The target is a cupin from Actinomycetes, possibly a single domain of the protein.

Target sequence: MQDIKRVRVVVTGDRDGRSYISSDAPALGALVQPGRPTALTDVWHVAGVPADPTDSGEPPTDRPFTLAPPASGIVFRVVQFDPVSADEIAAMDGREIFAAMNASADHVGGETSPFMHRTRSLDFGLVLEGSLTMLLDDDVTEVSAGDIIIQRATSHAWENRGSQRALVAFVLVSAM

Starting minibinder sequence: MSERAERYFRGMKKIIKKKEGDEEVAKNMYHMMIIDLKNMGQSEEDILELIKEYYKEDPEAYEYLVELLEQ

All structures and binding outcomes here were computed, not measured.

## Mutant 1: position 19

Changing K to H at position 19 was predicted to be beneficial. In the binder's first helix, K19 had formed a salt bridge with target E142. H19 hydrogen bonded to that glutamate and lay against it, so a close polar fit may have mattered more than a full charge. This mutant became the reference.

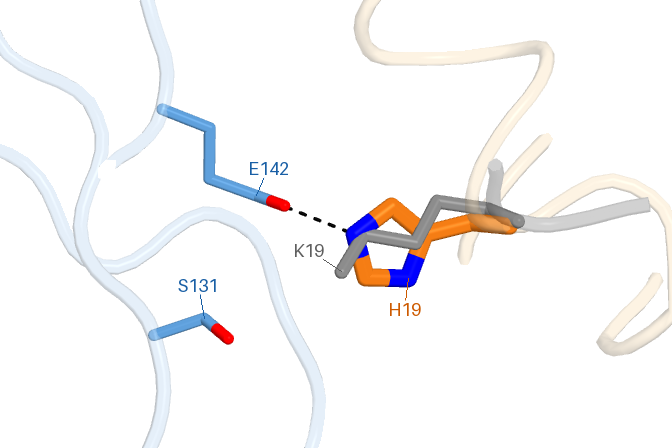
K to H at position 19 near target S131 and E142, with the old side chain gray, the new one orange and target residues blue. These views use one predicted model apiece and draw its polar contacts as dashes; some don't hold up in repeat predictions, and the text doesn't count them.

## Mutant 2: position 36

D to E at position 36, in the second helix, lowered predicted affinity. Both acids formed a salt bridge with target R161, but the longer glutamate also came close to target E159, which probably repelled it. D36 stayed.

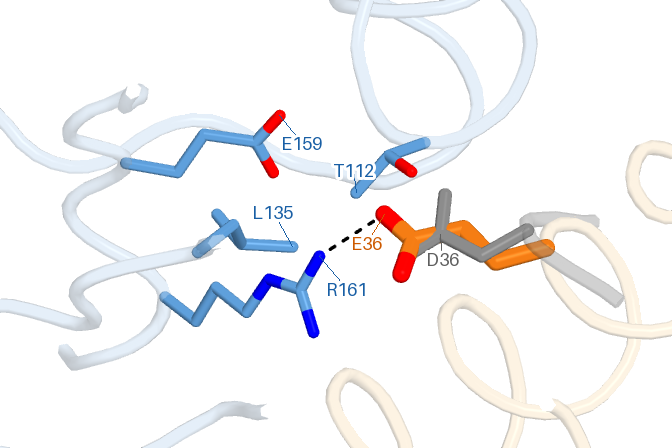
D to E at position 36, with target E159 and R161.

## Mutant 3: position 29

The predicted effect of M to E at position 29 was strongly negative. M29, in the second helix, had rested against target R161, and the mutant could not be placed reliably on the target. Glutamate might seem a natural partner for arginine, but the nonpolar contact was probably more useful. The change was dropped.

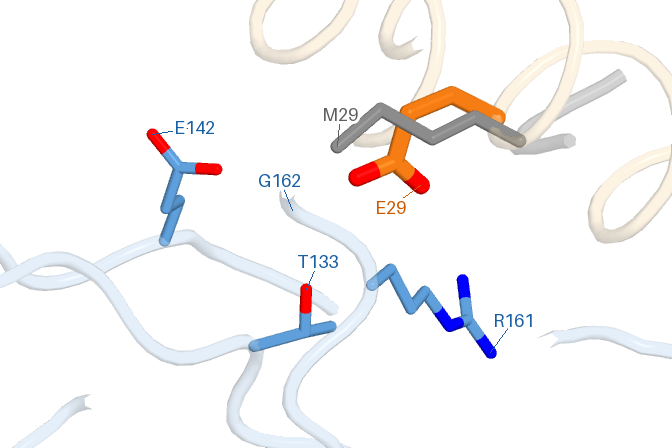
M to E at position 29, with target E142, R161 and G162.

## Mutant 4: position 8

Y to L at position 8 was predicted to be neutral. From the first helix, Y8 had contacted target V140 and hydrogen bonded to R161, whereas leucine only grazed target T112 and V140. The tyrosine's interactions were apparently dispensable, although the reference kept Y8.

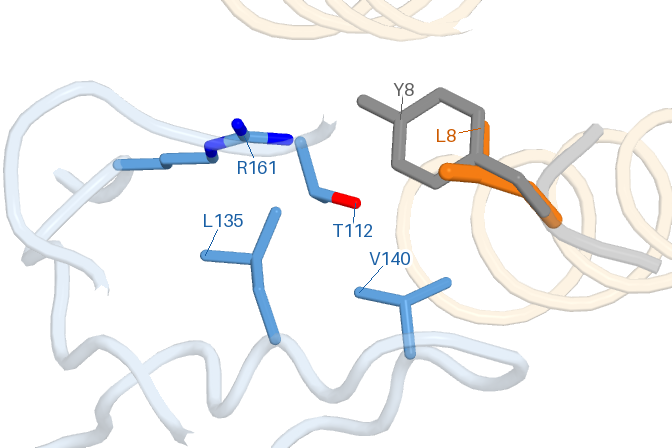
Y to L at position 8, with target T112, V140 and R161.

## Mutant 5: position 15

I to Y at position 15 was predicted to be highly damaging. I15 had laid the first helix against the target strand at V140, T141 and E142. Tyrosine left the binding mode uncertain, perhaps because its ring was too large to fit between helix and strand. I15 was retained.

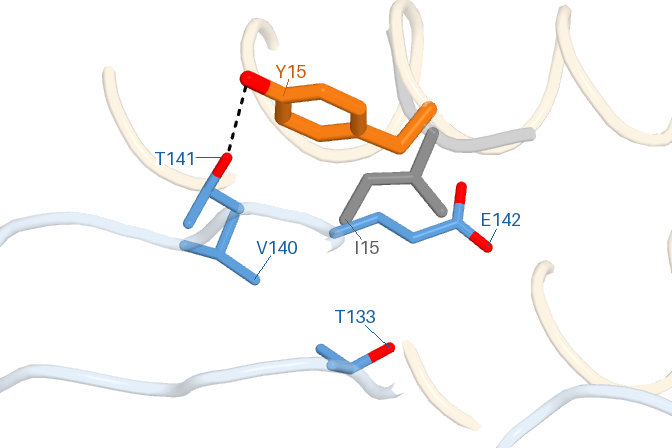
I to Y at position 15, with target V140, T141 and E142.

## Mutant 6: position 18

With K to V at position 18, predicted affinity was much lower. Either residue only brushed target E142, so direct contacts explained little. Binder N28 did lose a hydrogen bond to the backbone of target V84, hinting at a wider shift, and valine's weak helix preference may have contributed. K18 remained.

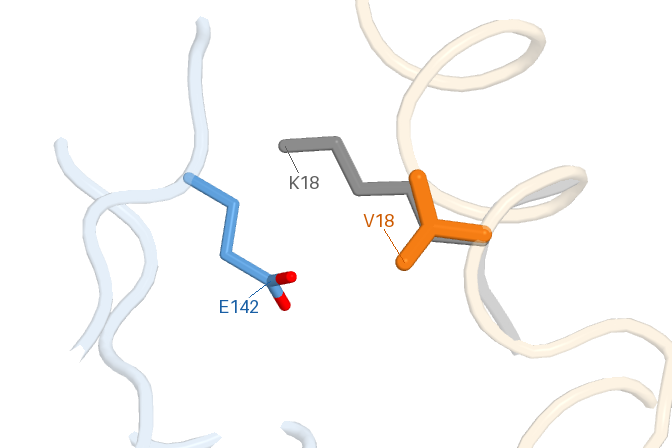
K to V at position 18, with target E142.

## Mutant 7: position 25

V to Y at position 25 was predicted to destabilize the complex severely. V25, in the second helix, had sat against the target loop at G162 and S163. No dependable arrangement emerged with tyrosine, suggesting too little room beside that loop. The reference kept valine.

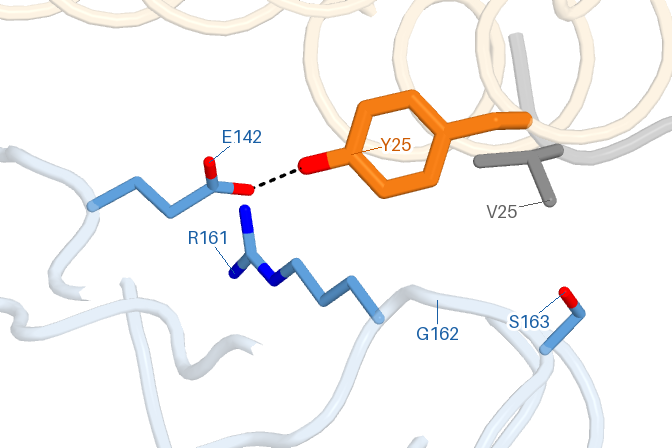
V to Y at position 25, with target G162 and S163.

## Mutant 8: position 22

D to N at position 22 was predicted to be tolerated. This residue, in the loop between the binder's first two helices, made only glancing contact with target S163 in either form. Its charge seemed to matter little, and D22 stayed.

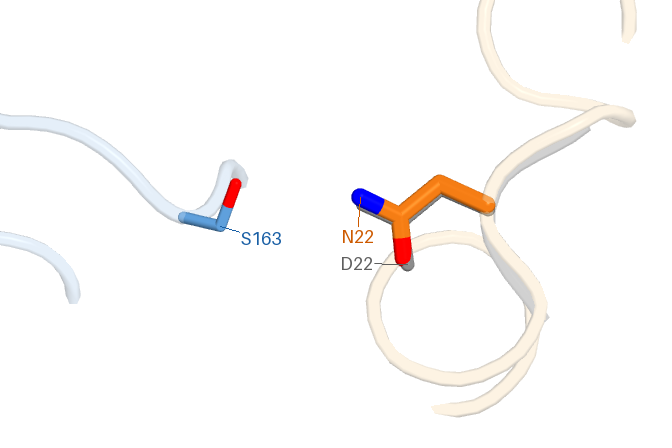
D to N at position 22, with target S163.

## Mutant 9: position 29

M to Y at position 29 was predicted to be strongly deleterious. Tyrosine preserved the contact with target R161 and added a hydrogen bond to E142, while binder N28 gained one to the R161 backbone. Those contacts did not explain the result. With glutamate also faring badly, the site seemed to prefer a flexible, nonpolar side chain, and M29 was kept.

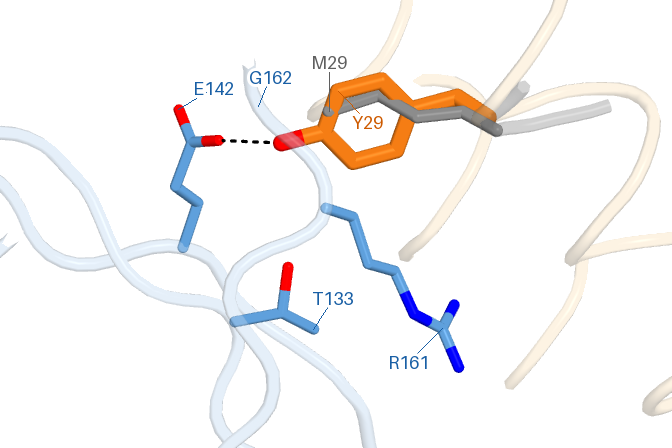
M to Y at position 29, with target E142 and R161.

## Mutant 10: position 28

N to M at position 28 gave far lower predicted affinity. From the second helix, N28 had hydrogen bonded to the backbone of target V84 and A86 and touched S85. Methionine lacked the amide for those bonds and merely skimmed target G162, and binder M32 also lost contact with V84. The asparagine probably anchored this helix, and it was retained.

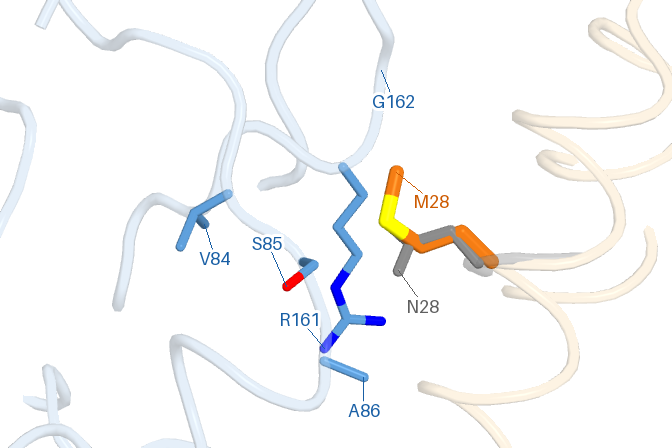
N to M at position 28, with target V84, S85, A86 and G162.

## Mutant 11: positions 11 and 32

Together, G to Q at position 11 and M to A at position 32 were predicted to be advantageous. In the first helix, G11 had scarcely reached target V140. Glutamine lay against target D139 and V140, hydrogen bonding to D139 and the V140 backbone.

In the second helix, M32 had touched target V84, S85, A86 and R161, while alanine contacted only R161. Binder N28 exchanged its hydrogen bond to the V84 backbone for one to the R161 backbone. This mutant alone could not show which change helped, and both entered the reference.

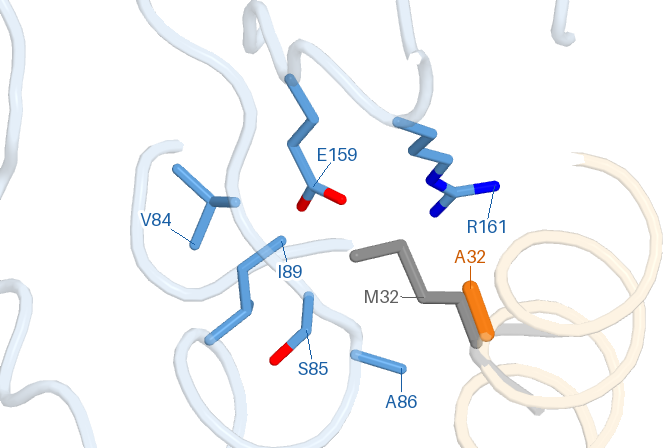
M to A at position 32, with target V84, S85, A86 and R161.

## Mutant 12: position 4

R to N at position 4 had a negative predicted effect. Near the start of the first helix, R4 had formed a salt bridge with target E111 and hydrogen bonds to T112 and the D137 backbone. The shorter, neutral asparagine only grazed target D137 and D138. This acidic patch likely needed arginine's reach and charge, so R4 stayed.

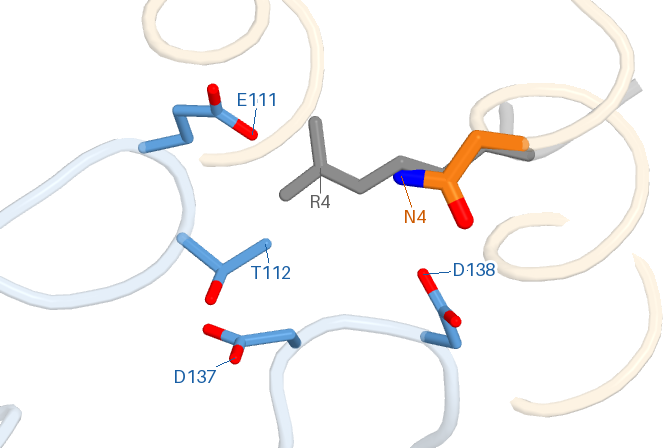
R to N at position 4, with target E111, T112, D137 and D138.

## Mutant 13: position 11

Reverting Q to G at position 11 was predicted to be neutral. The hydrogen bonds to target D139 and V140 disappeared, binder R4 lost its bond to target T112, and binder M40 came against T112 instead.

Because A32 was still present, the gain in mutant 11 probably came mainly from shrinking position 32, which may have let the second helix settle more comfortably. The reference kept Q11.

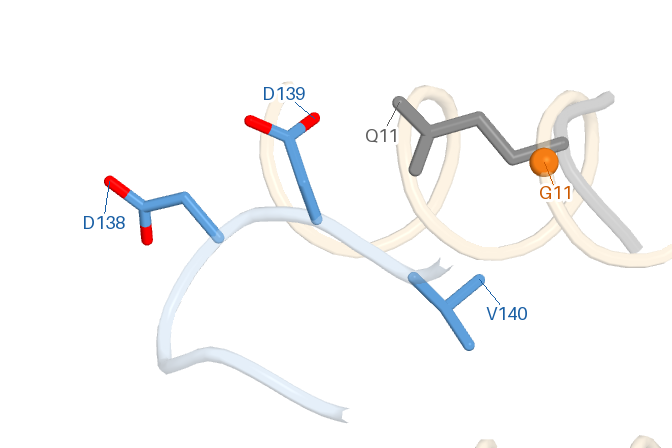
Q to G at position 11, with target D139 and V140.

## Mutant 14: position 25

V to T at position 25 left predicted affinity about the same. Threonine, similar in size to valine, kept the contact with target G162 and hydrogen bonded to S163, while binder N28 regained its bond to the target V84 backbone. The added bonds brought no clear benefit, and the change was not adopted.

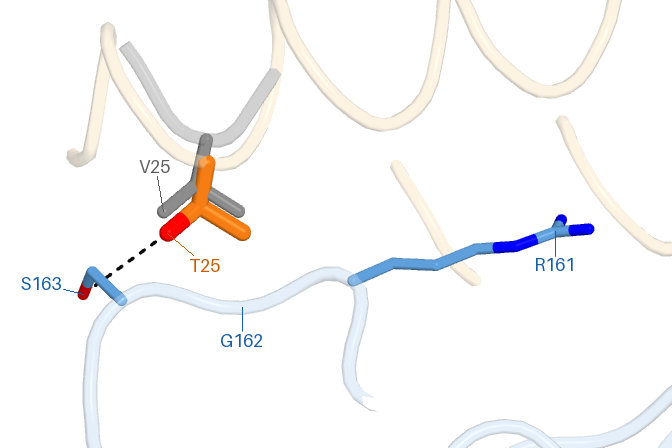
V to T at position 25, with target G162 and S163.

## Mutant 15: positions 4 and 40

Combining R to D at position 4 with M to F at position 40 was predicted to be very damaging. D4 lost the arginine's bonds to target E111, T112 and D137 and put a negative charge near D138. In the second helix, F40 leaned on target E111 and T112, where M40 had only brushed E111.

Given mutant 12, losing R4 was a likely cause, but F40 was never tested alone. Neither change was kept.

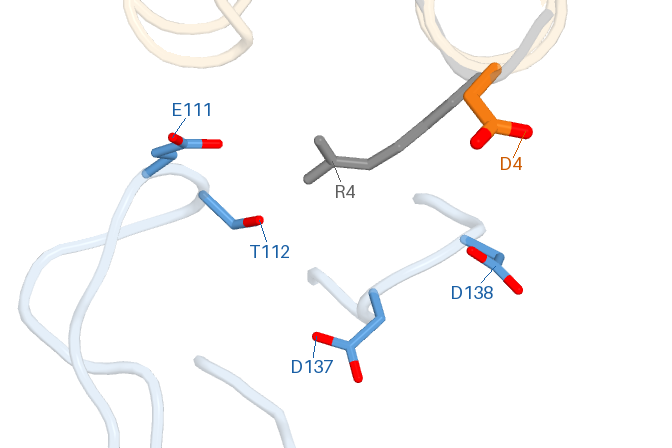
R to D at position 4, with target E111, T112, D137 and D138.

## Mutant 16: positions 12 and 18

M to V at position 12 together with K to H at position 18 was predicted to destabilize the complex greatly. In the first helix, M12 had rested against target V140 and K18 had been just within reach of E142. The mutant had no reliable modelled position on the target. A shorter residue at 12 or the loss of lysine, as in mutant 6, could have been responsible. Both changes were dropped.

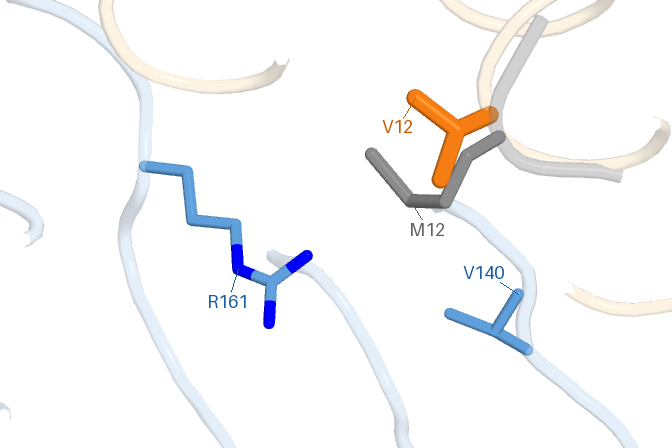
M to V at position 12, laid onto the earlier design's pose, with target V140 and R161.

## Mutant 17: position 25

V to A at position 25 was predicted to stabilize the complex. Alanine gave up valine's contact with target S163 but still touched G162. Binder D22 now hydrogen bonded to S163, and N28 recovered its bond to the target V84 backbone.

With tyrosine strongly disfavored and threonine neutral, size seemed decisive: a smaller side chain probably let the helix approach the loop more closely. This mutant became the reference.

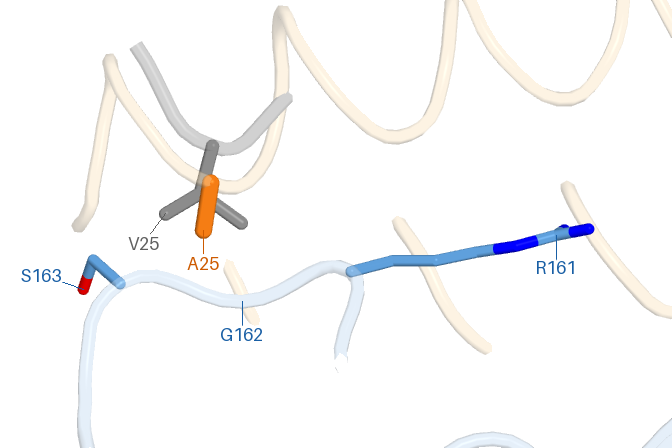
V to A at position 25, with target G162 and S163.

## What the predictions favor

The best design was mutant 17, with a confidently modelled interface and much higher predicted affinity than the start. It carried G to Q at position 11, K to H at position 19, V to A at position 25 and M to A at position 32.

Final sequence: MSERAERYFRQMKKIIKKHEGDEEAAKNMYHAMIIDLKNMGQSEEDILELIKEYYKEDPEAYEYLVELLEQ

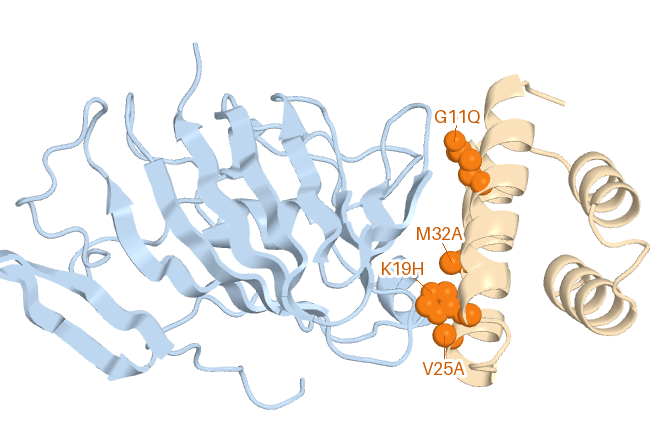
The final complex, with the target pale blue, the binder pale orange and side chains that differ from the start as orange spheres.

Along the binder's first helix, the predictions favored a long, positive residue at position 4 for the acidic patch around target E111 and D137, where binder R7 also paired with D139. They preferred isoleucine to a large ring at 15, against target V140 to E142, and histidine at 19 beside E142. K18 and possibly M12 were best left alone, while positions 8, 11 and 22 accepted the substitutions tried.

Along the second helix, they favored alanine at 25 and probably 32, asparagine at 28 to bond with the target backbone, methionine at 29 against target R161, and a short acid at 36 that reached R161 without approaching E159. They argued against tyrosine at 15, 25 or 29, against acid at 29 or near the target's own acids, and against assuming that extra hydrogen bonds would improve a design.